How does a small protein grip a surface where greasy side chains lie among charged ones? Covering nonpolar groups is usually favorable, but every charge taken out of water needs compensation. That is the problem posed by this site on a BON domain-containing protein from Cyanobacteriota, and the binder facing it is a helical minibinder of 78 residues.

Target sequence: MGFLSKLFGKKEEEKAKATPKVEVRKAAKDNSIPAEKVGLDGKFDESGLAKRVAKAFDDADISDNVGLWVAQEGSTVVLKYNPDAESILAKAKEVAMKVDGADAVKAEPNT

Starting binder: GLSAEEYAEELIEVLSFMGRFLIYGHQLSDAIFNGASNEEILKILRQAYKDISKAPESEDKERALEIIELFIEVLESQ

This is the structural model for those sequences.
């Protein structure tokens, strides 16, 4: 478990293991919350989209030993990166855009 | 007192309400996981403090800055 535990800690990793297949759009409708606020366990999470993106990076085997960090501004995924992540940045953007609740991806150099 | 990991977890929780500033919590968690020195952690904390200080006033901002200040004090005392 690479990006999810590294960026969000072991508690979030354990949530993902306990709830391996959350249906985000159904959870959003059932709980009357935006899709980007659905967490790894299907419940409300202010950073739900960012956490699900980090998990998606792990599922896609994107290397976690580079300087790449994930946050969100609403339904926009924000990626911040060091030069050592430039070779995987295009893949990271593609993976992030496929995550339910992601309307856009912005990538910014870490300065 | 709290461990470095516990400070980072508390900060991430607060920063989850502050949009892009959450990245500083991630950078701290990442650094601690990889065994970063106190000096490296302090650099992240000082940058976070500087940038978060520019954010609009809110209870979340004040809590984030308080956590950062306490974390810095603990690290500087070592």
């Amino acid at each position: 478990m690479g990006f999810l535990s590294k960026l969000f800690g072991k508690k979030e990793e354990e949530k993902a293991k306990a709830t391996p297949k959350v249906e985000v759009r159904k959870a959003a409708k059932d709980n009357s919350i935006p899709a980007e606020k659905v967490g790894l366990d299907g419940k409300f999470d202010e950073s739900g989209l960012a956490k699900r993106v980090a998990k998606a990076f792990d599922d896609a085997d994107i290397s976690d030993n580079v300087g790449l960090w994930v946050a969100q501004e609403g339904s926009t995924v924000v990626l911040k990166y060091n030069p050592d992540a430039e070779s995987i940045l295009a893949k990271a953007k593609e993976v992030a855009m496929k995550v339910d609740g992601a309307d856009a991806v912005k990538a910014e150099p870490n300065t | 007192g709290l461990s470095a990991e516990e400070y980072a977890e508390e900060l991430i929780e607060v920063l989850s309400f502050m949009g892009r500033f959450l990245i500083y919590g991630h950078q701290l968690s990442d650094a601690i996981f990889n065994g970063a020195s106190n000096e490296e952690i302090l650099k992240i904390l000082r940058q976070a403090y500087k940038d978060i200080s520019k954010a609009p006033e809110s209870e979340d901002k004040e809590r984030a800055l308080e956590i950062i200040e306490l974390f810095i004090e603990v690290l500087e005392s070592q």

Nothing here comes from experiment: structures and outcomes alike are computed. Each mutant is compared with the working design, the best binder so far, and all substitutions are in the binder.

What happens with Ile23→Phe and His26→Met, both in the second helix?

Result: Computed binding goes up, and this becomes the working design. The starting binder has no reliably predicted placement. Now Phe23 rests on the target's strand residues Trp69, Ala71, Val78 and Lys80, while Met26 touches target Leu7, Phe8, Trp69, Val70 and Ala71. Covering this largely nonpolar patch probably helps, though neither substitution can be credited alone.

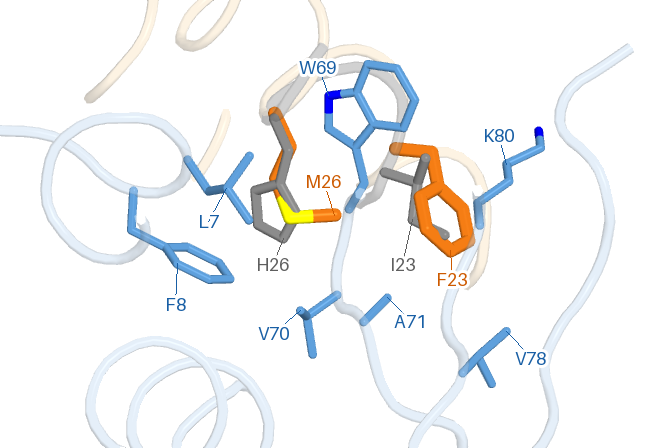
Ile23→Phe and His26→Met near target Leu7, Trp69 and Val78, with old side chains gray, new ones orange and target residues blue. Dashes in these pictures mark polar contacts in a single prediction; only those that persist from model to model count as bonds in the text.

Does a polar amide suit the same spot, as in Met26→Gln?

Result: The mutant is predicted to bind far more tightly and is kept. Gln26 retains target Leu7 and Trp69, gives up Phe8 and Ala71, and hydrogen-bonds to the Val70 backbone. Binder residues 22, 23 and 27 also gain packing, so the benefit may reflect a better overall seating as well as the new bond.

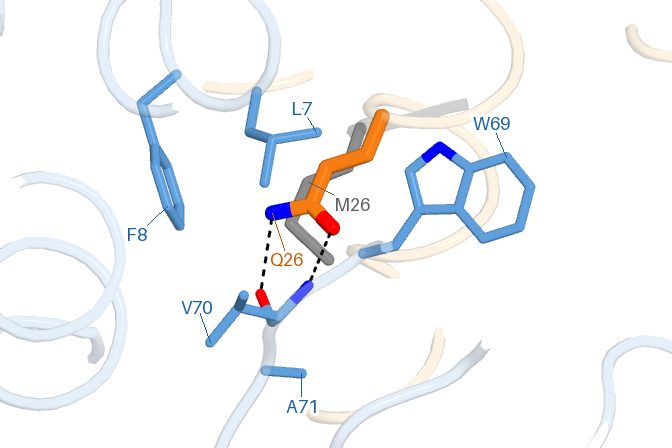
Met26→Gln beside target Leu7, Phe8, Trp69 and Val70.

What does Gln26→Lys do?

Result: Computed binding drops sharply, so Gln26 stays. The binder no longer docks convincingly. A likely reason is the cost of burying a positive charge where the neutral amide fits against target Leu7 and Trp69.

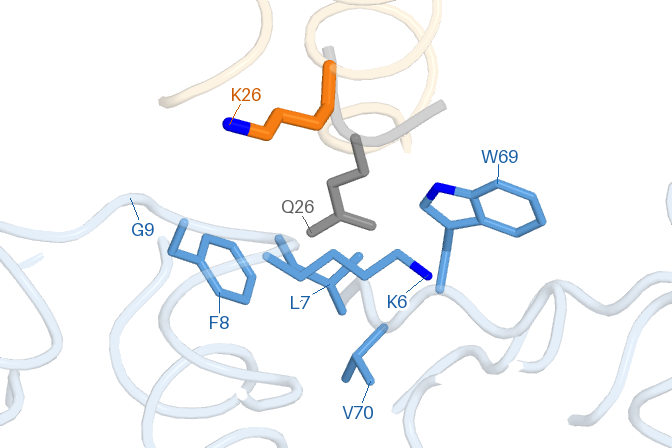
Gln26→Lys with target Lys6, Leu7, Trp69 and Val70.

How do Ser16→His in the first helix and Arg20→His in the second fare?

Result: The calculation strongly disfavors the pair, and it is dropped. Position 16 keeps its backbone hydrogen bond to target Ser47. Arg20, however, forms salt bridges with target Glu73 and Glu108, whereas the shorter, mostly neutral histidine only touches and hydrogen-bonds to Glu73. Losing those bridges plausibly matters, and hydrogen bonds to target Asn110 and Trp69 vanish too.

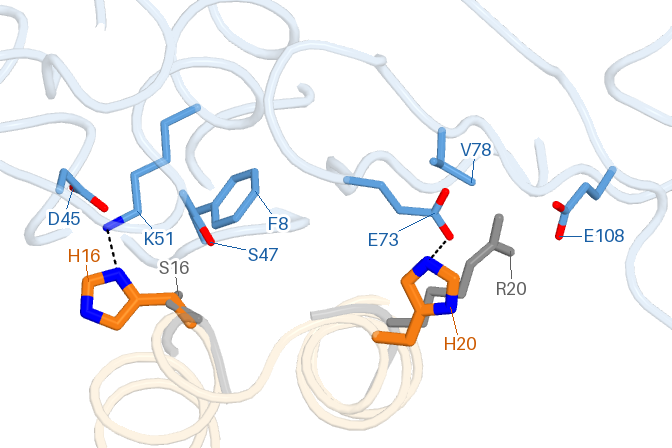
Ser16→His and Arg20→His with target Ser47, Glu73 and Glu108.

What about Ser16→Glu, together with Ala36→Lys in a loop?

Result: They are predicted to stabilize the complex, and both are carried forward. Glu16 trades the backbone hydrogen bond to target Ser47 for packing and a salt bridge with Lys51, despite the nearby negative charge of target Asp45. Lys36, like the alanine before it, makes no lasting contact, so the bridge is the likelier, though untested, explanation.

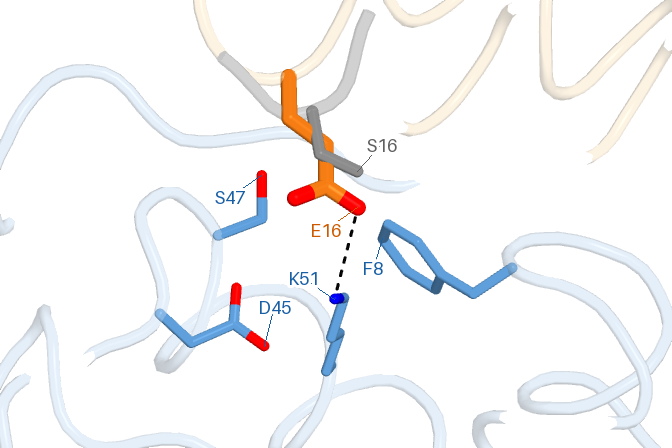
Ser16→Glu among target Asp45, Ser47 and Lys51.

What follows from Glu5→Asp in the first helix and Ser29→Gln in the second?

Result: This mutant is predicted to bind more weakly and is set aside. Gln29 keeps serine's hydrogen bond to the target's Lys6 backbone and adds one to Ser5. Asp5, one carbon shorter than glutamate, loses the salt bridge with target Lys10, which may outweigh that gain.

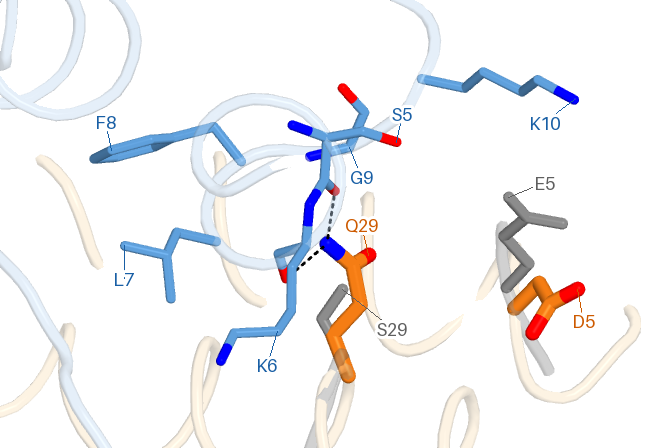
Glu5→Asp and Ser29→Gln with target Ser5, Lys6 and Lys10.

How does the complex respond to Phe17→Gly and Phe33→Asp, one in each of these helices?

Result: Computed binding falls steeply, and both rings stay. Gly17 only grazes target Glu46, where the ring rested, and Asp33 loses hold of target Met1. The first helix also loses contacts with target Phe8, Gly9 and Lys10. Lost packing and glycine's tendency to loosen helices could both contribute.

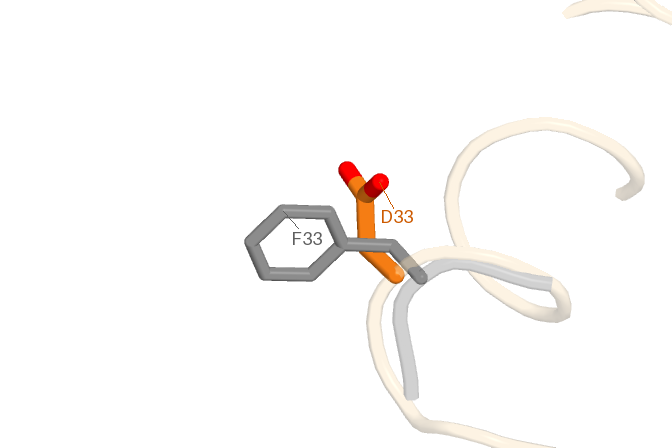
Phe33→Asp, with the old binder laid onto the new pose and no target residue near enough to draw.

What is the effect of Gln27→Met and Leu28→Ala in the second helix?

Result: The pair is expected to help and joins the working design. Met27 still lies against target Trp69 and exchanges a hydrogen bond to Asn110 for packing against Lys80, whose long hydrocarbon stem may suit methionine. Position 28 has no persistent target contact before or after, and its share is unknown.

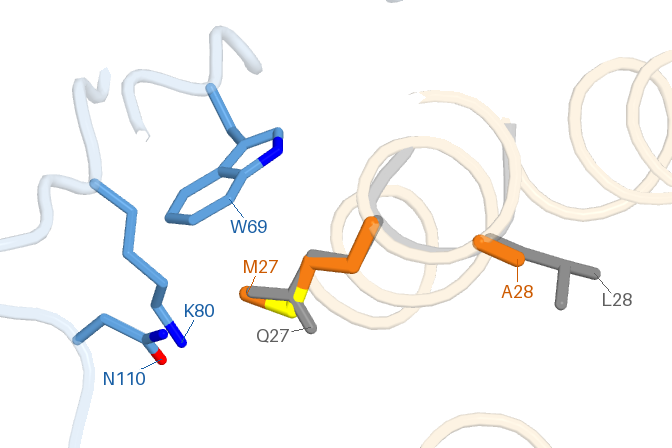
Gln27→Met and Leu28→Ala with target Trp69, Lys80 and Asn110.

Does side-chain shape matter here, as in Met27→Val?

Result: Computed binding goes down, so Met27 remains. Valine touches target Trp69 but not Lys80, suggesting that methionine's reach is useful.

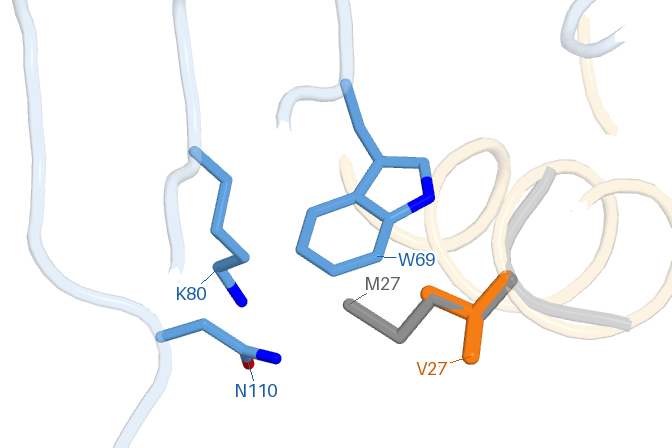
Met27→Val near target Trp69, Lys80 and Asn110.

What does Gln26→Met do in the present working design?

Result: Predicted binding is about the same, and Gln26 is retained. Methionine replaces the hydrogen bond to target Val70 with broader packing that includes Phe8 and Ala71. Binder residues 30 and 33 gain contacts while 22 and 23 lose some. Glutamine's earlier advantage thus seems to depend on the surrounding sequence.

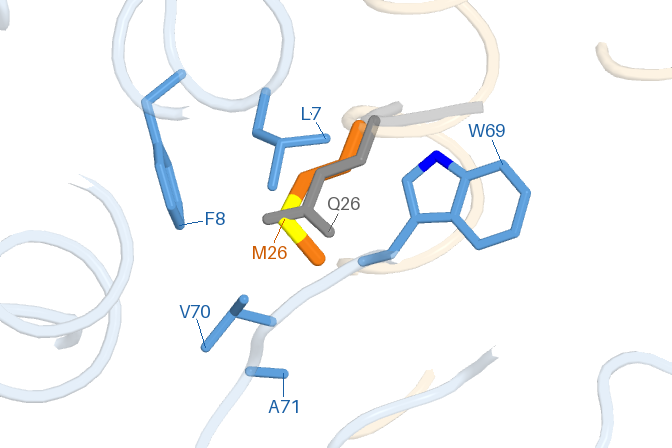
Gln26→Met beside target Leu7, Phe8, Trp69 and Val70.

And if Met27→Val comes with Phe33→Tyr?

Result: The combination is disfavored by the calculation and is not kept. Tyr33 adds hydrogen bonds to target Asp64 and the Met1 backbone but loses Ser5. Val27 again misses target Lys80, so tyrosine's own effect remains unclear.

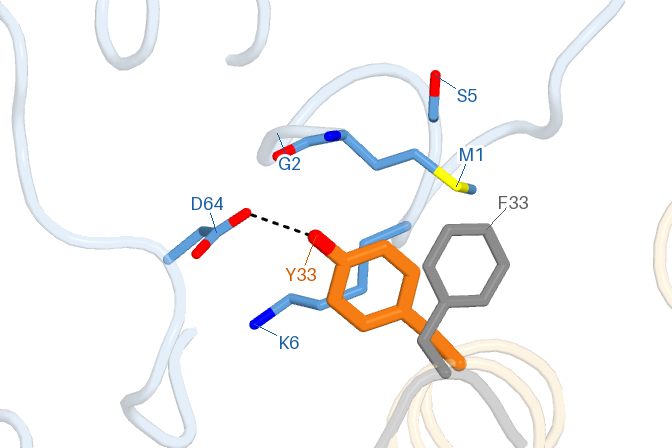
Phe33→Tyr with target Met1, Ser5, Lys6 and Asp64.

How do two more polar rings, Phe17→His and Phe23→Tyr, compare?

Result: They are predicted to destabilize the complex, and both are discarded. His17 still leans on target Glu46. Tyr23 keeps most of phenylalanine's contacts but hydrogen-bonds to the target's Val78 backbone instead of packing against that residue. The bond may not repay the removal of a hydroxyl from water, though His17 could also be responsible.

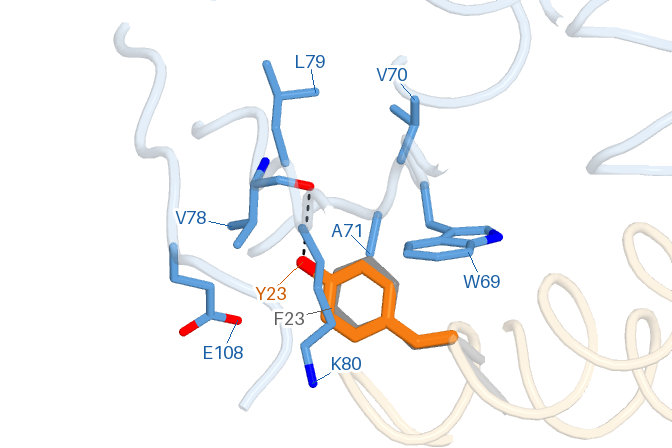
Phe23→Tyr among target Trp69, Ala71, Val78 and Lys80.

What if two side chains trade places, through Phe23→Met and Met27→Phe?

Result: Much weaker binding is predicted, and the working design stands. Met23 loses target Val70, Phe27 loses target Lys80, and binder Gln26 slips off target Trp69. Composition is unchanged, so the placement of each shape appears to matter.

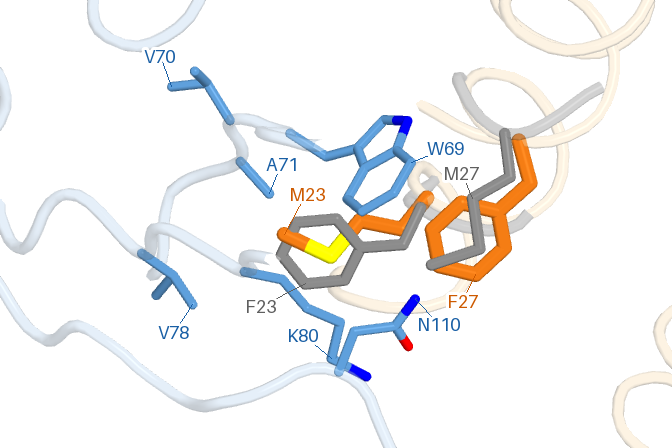
Phe23→Met and Met27→Phe with target Trp69, Val70 and Lys80.

Where do Glu16→Pro and, in the second helix, Asp30→Glu lead?

Result: They are expected to hurt badly, and neither is adopted. Glu30 reproduces aspartate's salt bridge with target Lys6 and hydrogen bond to Trp69. Pro16 touches target Glu46 and Ser47 but loses the Lys51 bridge. The first helix also loses its links to target Gly9 and Lys10 while gaining one to Lys11, perhaps because proline distorts it.

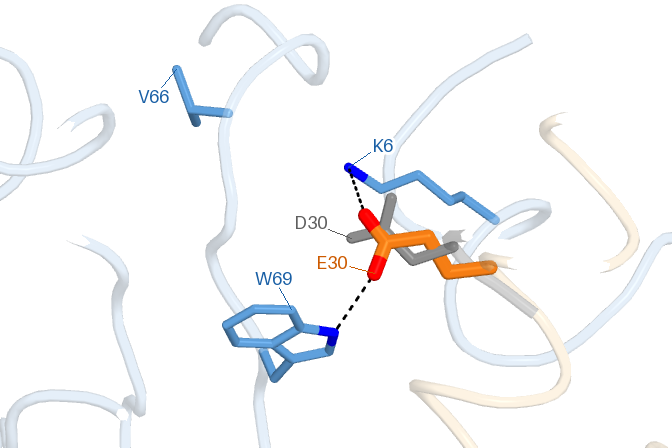
Asp30→Glu near target Lys6, Val66 and Trp69.

How does Gln26→Arg behave?

Result: It is heavily disfavored by the calculation, leaving Gln26 in place. As with lysine, no dependable binding arrangement emerges, reinforcing the inference that the space by target Leu7 and Trp69 rejects positive charge.

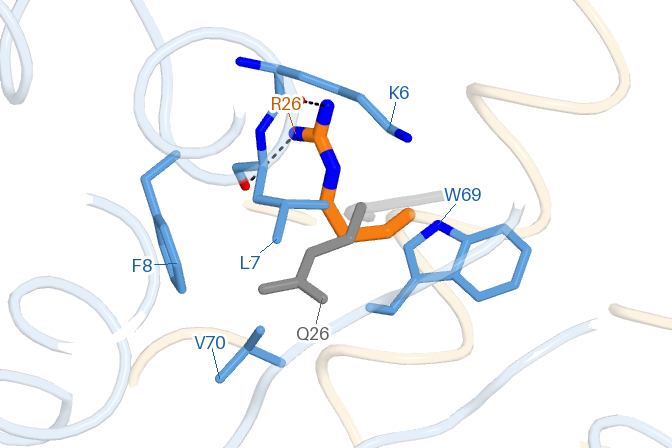
Gln26→Arg with target Lys6, Leu7, Trp69 and Val70.

What does Phe17→Ala do by itself?

Result: Computed binding declines, and Phe17 is kept. Alanine still touches target Glu46, so the contacts do not fully explain the loss. It may cover less surface, and neighboring Glu16, despite gaining contacts, now approaches the like charge of target Glu12.

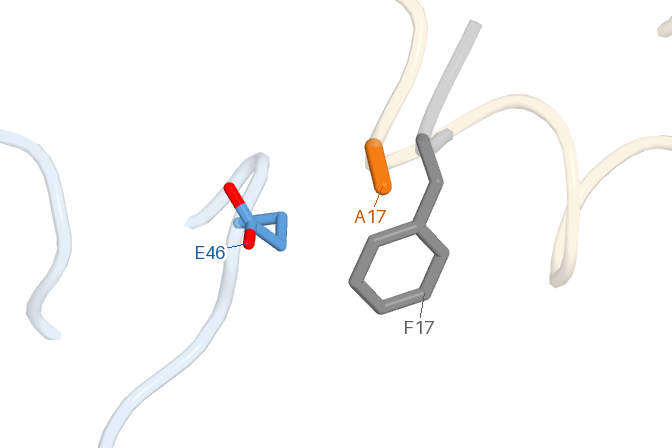
Phe17→Ala beside target Glu46.

The best design overall carries Ser16→Glu, Ile23→Phe, His26→Gln, Gln27→Met, Leu28→Ala and Ala36→Lys. It is predicted to bind far more tightly than the start, with a confidently modelled interface.

Final binder: GLSAEEYAEELIEVLEFMGRFLFYGQMASDAIFNGKSNEEILKILRQAYKDISKAPESEDKERALEIIELFIEVLESQ

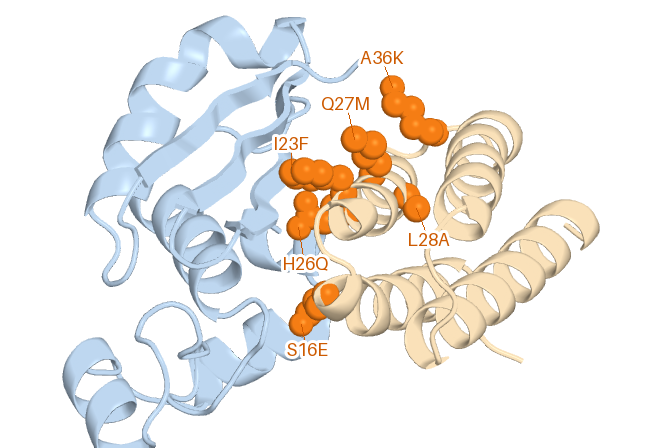
The whole final complex, target pale blue and binder pale orange, with side chains that differ from the start as orange spheres.

What, then, does this target want? The predictions favor a helix laid against the target's strands around Trp69, with phenylalanine at binder position 23 and a long, flexible methionine at 27. Position 26 does best with a neutral side chain, either glutamine bonding to the target's Val70 backbone or, in the later sequence, methionine. Phenylalanines at binder positions 17 and 33 extend the packing to target Glu46 and Met1.

Around this core, the favored design pairs charges: binder Arg20 with target Glu73 and Glu108, and binder Glu5, Glu13, Glu16 and Asp30 with target Lys10, Lys11, Lys51 and Lys6, respectively.

The calculations argue most directly against positive charge at 26, valine at 27 and alanine at 17. Paired substitutions also caution against exchanging residues 23 and 27, shortening salt-bridging side chains, and putting glycine or proline in the first helix.